The target is protein C10 from Coccoidea.

Target sequence: MESNHLQTPEYQVSVILLQILEKLKEEPAASKLKSAKVLAGNDSMRIMQYVLPIVMQVQMEVLKINGYEDTRESLMKFTQLVKDLEERDTAIKNLHDVLKSHYLPHVTVYHDKGSSLTLYD

Starting nanobody, numbered sequentially along the chain like the target: EVQLVESGGGLVQPGGSLRLSCAASGRMVNDLRWGWFRQAPGQEREFVALILKIQMVNDYSDSAKGRFTISRDNAKNTVYLQMNSLKPEDTGVYFCAAQIPGDYPATYWGQGTQVTVSS

This is the structural model for those sequences.
Amino acid sequence: MESNHLQTPEYQVSVILLQILEKLKEEPAASKLKSAKVLAGNDSMRIMQYVLPIVMQVQMEVLKINGYEDTRESLMKFTQLVKDLEERDTAIKNLHDVLKSHYLPHVTVYHDKGSSLTLYD
Amino acid sequence: EVQLVESGGGLVQPGGSLRLSCAASGRMVNDLRWGWFRQAPGQEREFVALILKIQMVNDYSDSAKGRFTISRDNAKNTVYLQMNSLKPEDTGVYFCAAQIPGDYPATYWGQGTQVTVSS
Repeated sequence: MESNHLQTPEYQVSVILLQILEKLKEEPAASKLKSAKVLAGNDSMRIMQYVLPIVMQVQMEVLKINGYEDTRESLMKFTQLVKDLEERDTAIKNLHDVLKSHYLPHVTVYHDKGSSLTLYD
Repeated sequence: EVQLVESGGGLVQPGGSLRLSCAASGRMVNDLRWGWFRQAPGQEREFVALILKIQMVNDYSDSAKGRFTISRDNAKNTVYLQMNSLKPEDTGVYFCAAQIPGDYPATYWGQGTQVTVSS
């Protein structure tokens, strides 16, 4: 059983975001994403049609492993928590920006030093 | 089925503002993913703005950033595009698009509304 001091919202959210990002790099999601991005090309609506469902599925799977219900409502609640924390936590903001870059190719990703990265296209 | 009806287009001088509306009707409207696109004569349809309810994300084209704002009113099943500081290059037919979430959701398109920015 984990200590209450290790269960801060910031720590817990960061762990979940990292798990999502790592799972997106692993099979079967990595191959599904590659295929979906080929199908979508540069079309924003096709990205939403083919790519976003894969990302959402991984998000819900990781949330389930971490004790959330496997529902869209749970994903919305988690996302609200991420958005509340990212206003004052740069690490959470950066992790969330990397996640969004999978389905929003115009998202700018910033590092702690303030540099920007060109996102996926 | 989902039906989309745009409104709010018109003629406006450079520097002016318009607010476009896109009202959805039909069955599965609660979790729609919304986008605005535009098409100038002789050009391909281009992305303008996107709003994702579940992800709580708004995204904009480079030309729209800082001037346009997408928003939604869930009670009215309506999405808006507030367009400020309009320029002649913003002229075109503006289309709203929506998707019902799923494995391979269909994309629904409105008929478009004309926006003309000229002095």

All structures here are predicted, and the binding outcomes are computed from them rather than measured.

Upon substituting R to I at position 33, V to I at position 57 and G to Y at position 102, the complex is predicted to form less readily, so the starting design remains the baseline. In CDR1, I33 touches target M48 but loses the arginine's hydrogen bond to that backbone and its contact with target L52. I57 adds target K100 and Y103, and Y102 reaches target M56 and R72. These mixed changes single out no cause.

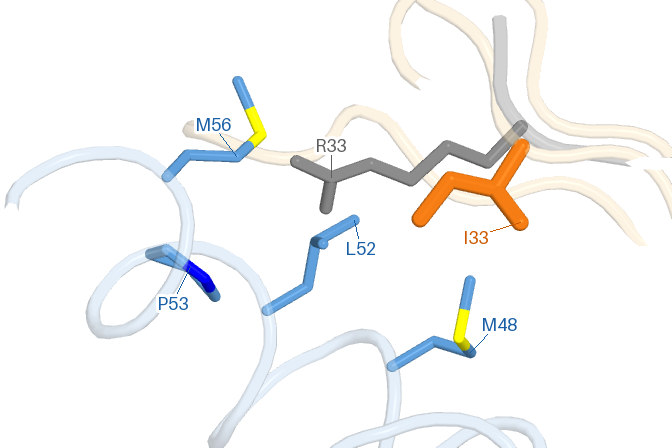
R to I at position 33 near target M48 and L52, with the old side chain gray, the new one orange and target residues blue. Here and below, any dashes link polar atoms that lie close in one sampled model; the text counts only contacts that most of the models share.

Model output for I to L at position 54, M to L at position 56 and G to D at position 102 is greatly impaired binding, with no reliable placement of the binder. In the baseline's CDR2, I54 lies against target M56, R72, L75 and M76, while binder M56 covers target M76, T79, Q80 and K83. Disturbing this snug fit may be costly, but the substitutions cannot be separated.

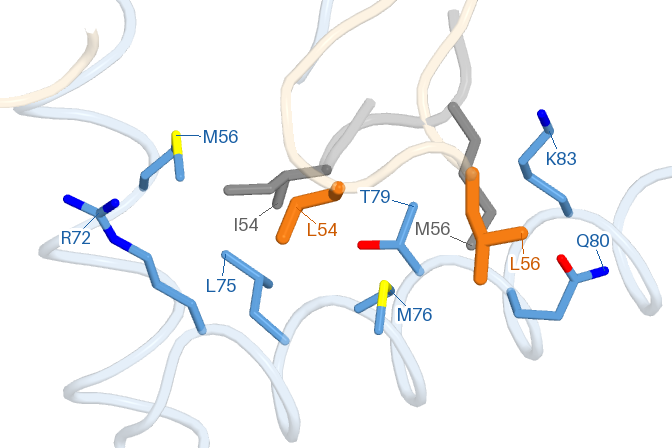
I to L at position 54 and M to L at position 56, with target M56, R72, M76 and T79.

Benchmarked against the baseline, the variant with R to V at position 33, Q to V at position 99 and T to I at position 107 ranks higher for predicted binding and replaces it. V33 meets target M48. In CDR3, V99 gives up a hydrogen bond to the backbone of target M45 but adds M48 to its contacts with M45 and Q49, while I107 moves to target R46. Nonpolar side chains plausibly suit this methionine-rich helix, although binder Q55 also gains hydrogen bonds to target Q59 and Y103.

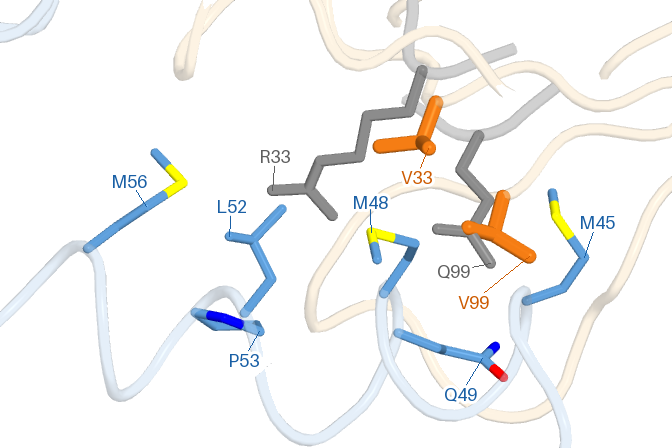
Q to V at position 99 and R to V at position 33, with target M45, M48 and Q49.

Changing Q to R at position 55 and V to I at position 99 renders the binder far less potent in the prediction, and no dependable complex emerges. Q55 had been lying against target L52 and Y103, where a long, charged arginine may be hard to bury. Isoleucine could also crowd target M45 and M48.

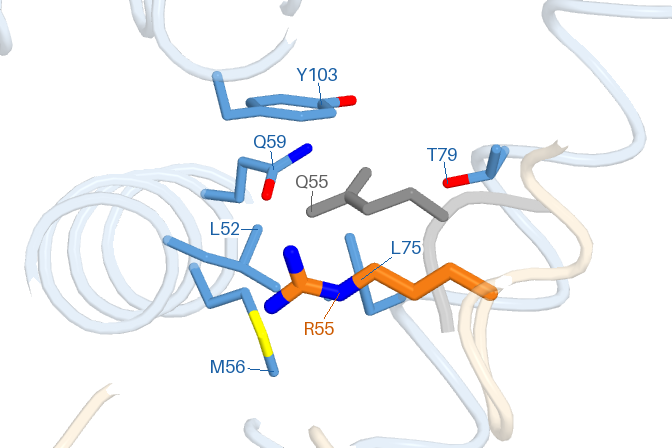
Q to R at position 55, laid onto the earlier pose, with target L52, Q59 and Y103.

The next step brings A to D at position 97 and P to M at position 105: predicted binding worsens. M105 touches target Q49 and P53, and its backbone hydrogen bond shifts from target R46 to Q49, but binder A106 and I107 lose contacts. D97 presses a carboxylate against target M45, probably a poor partner for a charge.

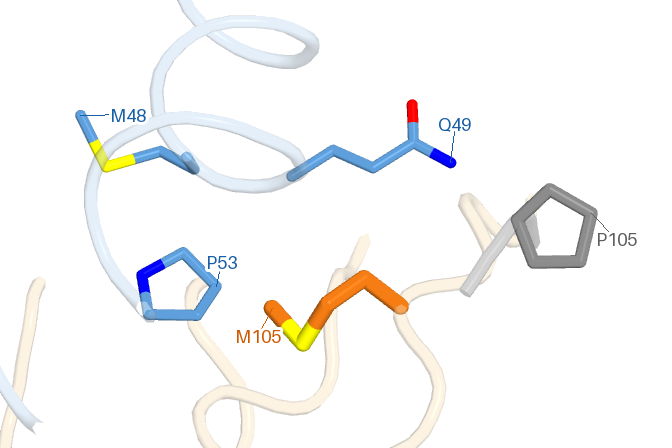
P to M at position 105 near target Q49 and P53, with the old binder laid onto the new pose.

Upon substituting V to M at position 57, V to P at position 99 and P to K at position 105, the modelled complex forms far less readily. M57 adds target K100, but P99 loses target M48, and K105 only grazes target Q49 and Y50, without the backbone bond to R46. Binder K53 and Q55 lose contacts too, suggesting that the disturbance spreads into CDR2.

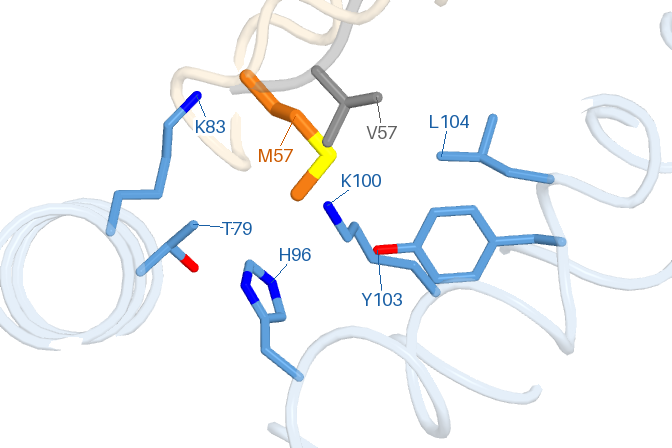
V to M at position 57, with target K100, Y103 and L104.

Model output for Q to L at position 55 and M to L at position 56 is improved binding, and both enter the baseline. L55 gives up the hydrogen bonds to target Q59 and Y103 and nestles against L75 and Y103. L56 keeps the backbone bond to target K83 and extends its side-chain contacts from T79 and Q80 to M76 and K83. Burying hydrocarbon here appears to outweigh the lost polar bonds, though the credit is shared.

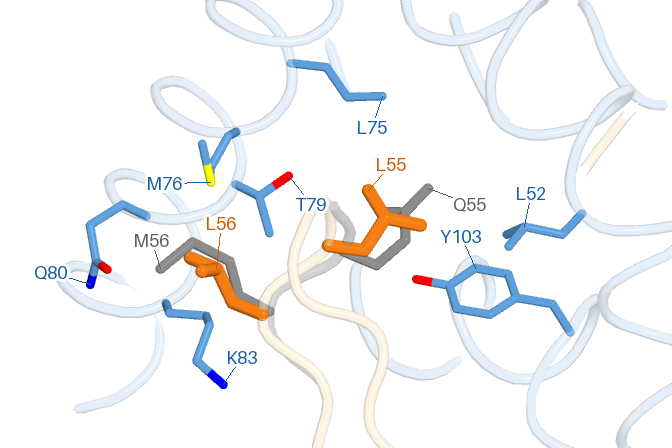
Q to L at position 55 and M to L at position 56, with target L75, M76, K83 and Y103.

Against the baseline, the variant with L to I at position 50, I to L at position 54 and D to G at position 59 ranks lower for predicted binding. I50 firms up contact with target M48, and L54 adds target M76 to M56 and R72. G59, lacking a side chain, loses target L104. That loss may matter, but so may leucine's shape at 54, a feature of both steps that tried it, each unfavorable.

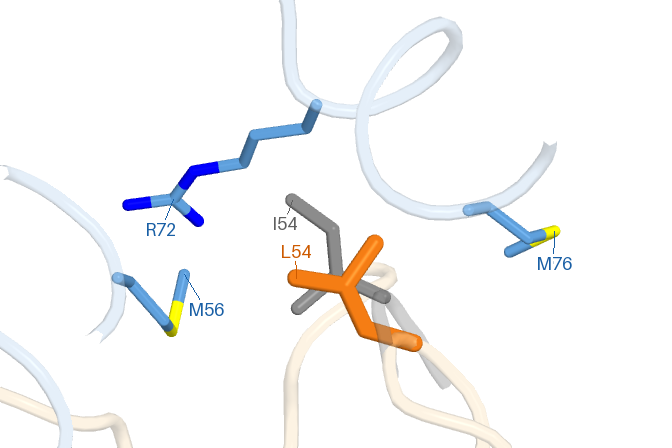
I to L at position 54, with target M56, R72 and M76.

Changing Y to L at position 104 and I to E at position 107 renders the binder about as potent as before in the model, and neither is kept. L104 of the binder lets go of target Q49 and Y50. E107 leaves target M45 and R46 and sits near the like-charged target D43. The contacts do not explain why this costs so little.

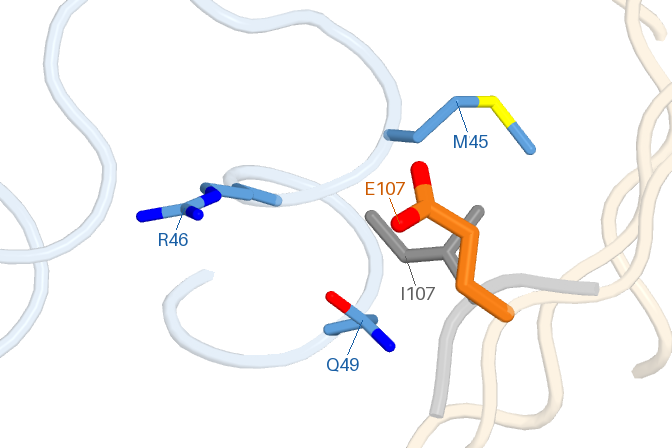
I to E at position 107, with target M45, R46 and Q49.

A to Y at position 106 comes next: predicted binding holds, and the baseline stays. The alanine only brushed target Q49, while the tyrosine bonds to it through its own backbone. The ring itself finds no lasting partner, which may be why it adds nothing.

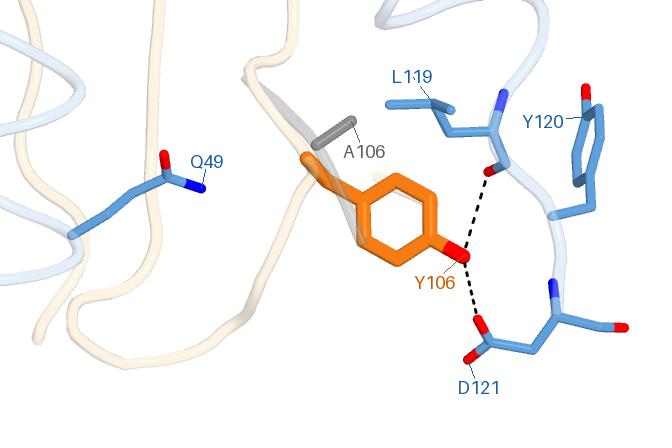
A to Y at position 106 near target Q49 and Y120, with the old binder laid onto the new pose.

Upon substituting I to F at position 54, L to R at position 55 and V to M at position 57, the complex is predicted to form far less readily, with no trustworthy pose. Larger residues replace those touching target M56, R72, L75, Y103 and L104. Arginine at 55 has now twice accompanied such a collapse, consistent with a site that resists charge, though it is never tested alone.

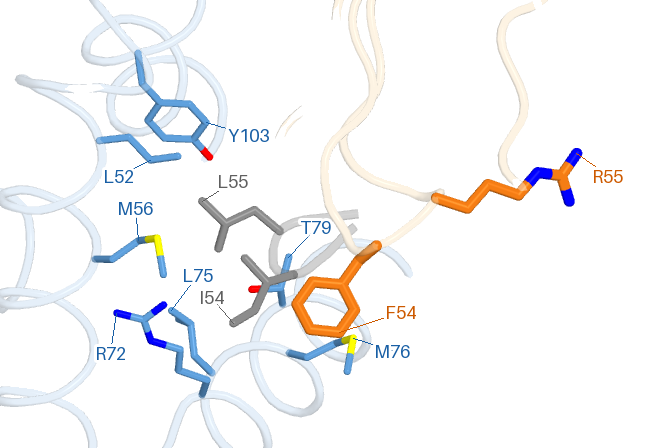
L to R at position 55 and I to F at position 54, laid onto the earlier pose, with target M56, L75 and Y103.

Model output for P to L at position 101 is improved binding, and this variant becomes the baseline. The proline touched target L52 and P53, whereas leucine spans target L52 and M56, and the backbone of binder P105 gains a hydrogen bond to target Q49. As the only substitution, leucine earns the credit, probably by filling this hydrophobic patch better.

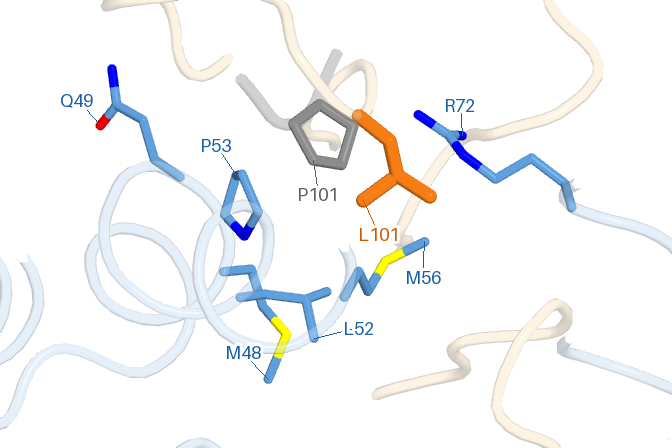
P to L at position 101, with target L52, P53 and M56.

Benchmarked against that baseline, L to W at position 101 ranks lower for predicted binding. Tryptophan keeps target M56 but trades target L52 for P53. Despite some new contacts elsewhere, target R72 loses both its salt bridge with binder D31 and its contact with binder I54. The ring seems too bulky to fit without displacing its neighbors.

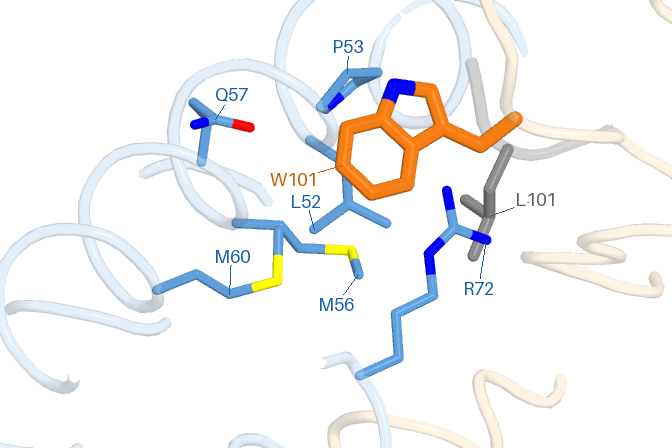
L to W at position 101, with target L52, P53, M56 and R72.

V to F at position 99 renders the binder far less potent in the prediction. Phenylalanine touches the same target M45, M48 and Q49 as valine, yet binder A97 loses target M45 and binder K53 loses target M76. The likely reading is a tight space in which a larger side chain pries the surfaces apart.

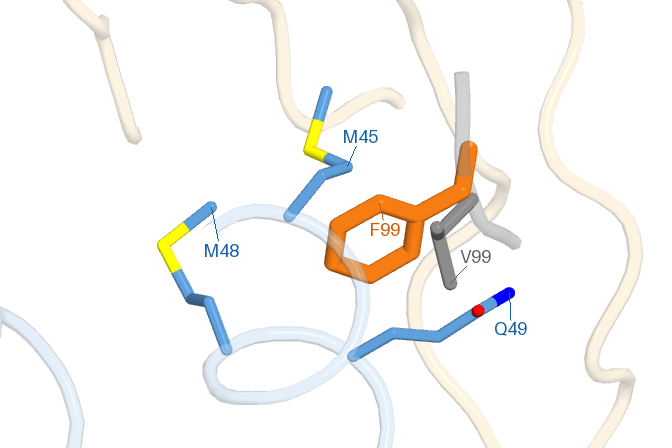
V to F at position 99, with target M45, M48 and Q49.

The following step combines N to E at position 30, G to D at position 102 and Y to P at position 104: predicted binding holds, and none is retained. E30 just skims target R72, D102 stays clear of the target and P104 gives up target Y50. Binder L101 also slips off target M56. The substituted positions appear peripheral.

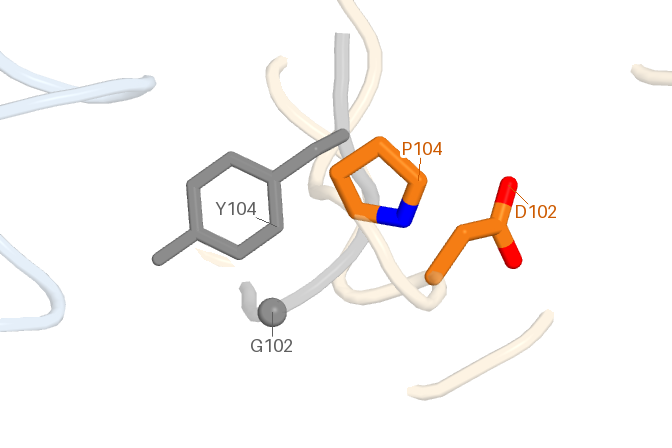
Y to P at position 104 and G to D at position 102, with the old binder laid onto the new pose and no target residue close enough to draw.

Upon substituting V to P at position 33, L to S at position 56 and L to Q at position 101, the modelled complex forms less readily. P33 still meets target M48. S56 keeps target K83 and the backbone bond but abandons M76, T79 and Q80, while Q101 leaves target L52 and M56. Exchanging the leucines for polar residues probably sacrifices useful hydrophobic burial.

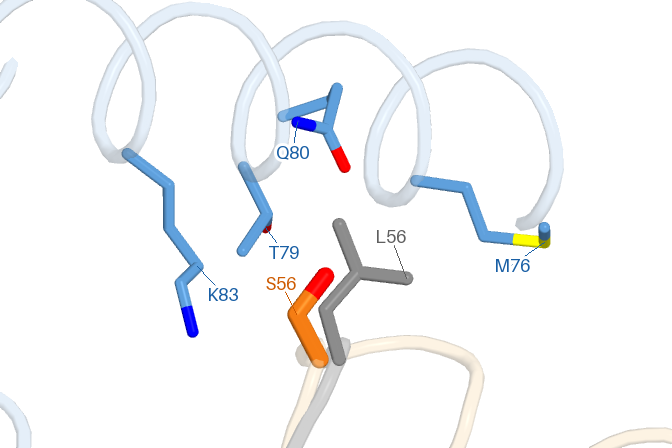
L to S at position 56, with target M76, T79, Q80 and K83.

Model output for G to D at position 102, now alone, is essentially unaltered binding, so glycine stays. Aspartate approaches target R72 without forming a salt bridge, and the backbone of binder L101 bonds to that arginine. This tolerance suggests that aspartate was not what undid the earlier variant with leucines at 54 and 56.

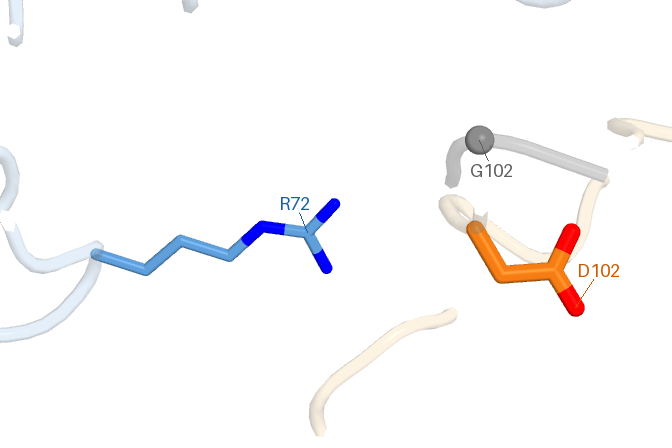
G to D at position 102, with target R72.

Against the baseline, the variant with D to Y at position 59 and A to S at position 97 ranks about equally for predicted binding and is not adopted. Y59 keeps target L104, reaches target Y120 and hydrogen-bonds to the side chain and backbone of target H106. S97 still touches target M45. The added contacts bring no evident gain, for reasons the structure leaves unclear.

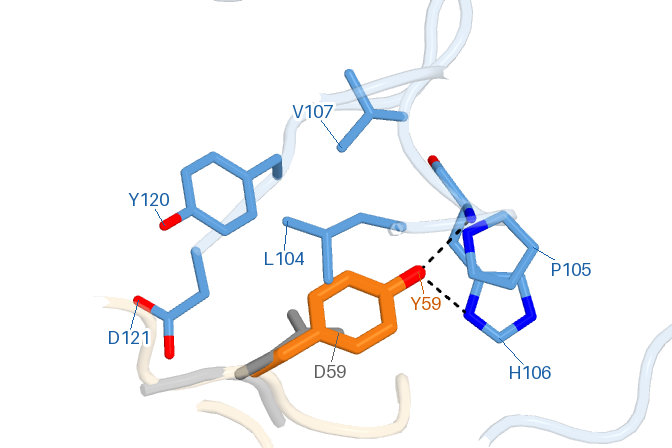
D to Y at position 59, with target L104, H106 and Y120.

Changing L to I at position 55 and V to T at position 99 renders the binder far less potent in the model. The pose shifts: I55 adds target L52 and M56, while T99 hydrogen-bonds to target Q49 and loses M48. Binder L52, K53 and I54 each lose a contact. Either the altered branching at 55 or the hydroxyl at 99 could be responsible.

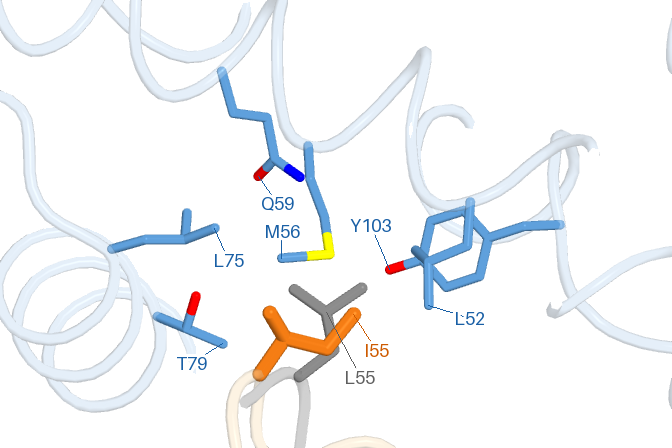
L to I at position 55, with target L52, M56, L75 and Y103.

The best design overall is the baseline reached with P to L at position 101, and it also carries V33, L55, L56, V99 and I107. It is predicted to bind far better than the starting nanobody, with a confidently modelled interface.

Final sequence: EVQLVESGGGLVQPGGSLRLSCAASGRMVNDLVWGWFRQAPGQEREFVALILKILLVNDYSDSAKGRFTISRDNAKNTVYLQMNSLKPEDTGVYFCAAVILGDYPAIYWGQGTQVTVSS

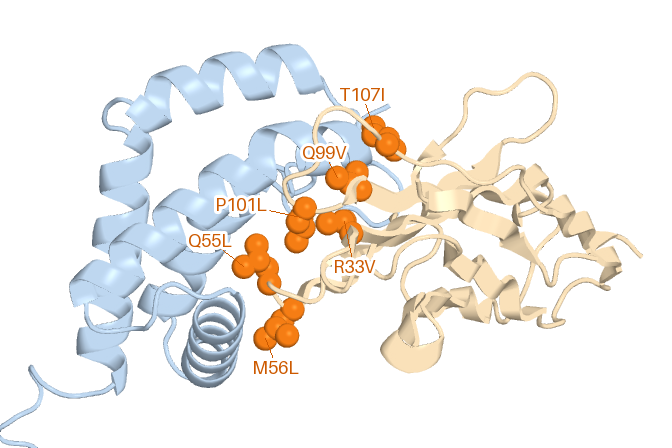
The final complex, with the target pale blue, the binder pale orange and side chains that differ from the start as orange spheres.

The predictions favor medium-sized hydrophobic side chains fitted closely to the target's helices. Around target M45 and M48, they prefer valine at binder position 99, accompanied by V33, A97 and framework F37. Every variant replacing that valine fares far worse, although only phenylalanine is tested alone. Target L52 and M56 suit leucine at binder position 101 better than proline or tryptophan. In CDR2, the favored arrangement puts I54 against target M56 and R72, L55 against target L75 and Y103, and L56 across target M76 to K83. Binder D31 adds a salt bridge to target R72.

Binder positions 30, 104, 106 and 107 tolerate the changes tried, as does 102 with aspartate, and extra hydrogen bonds alone bring no predicted benefit. The models argue against aromatic bulk at 99 and 101 and, less directly, against charge at 55 or 97 and polar replacements for the leucines at 56 and 101.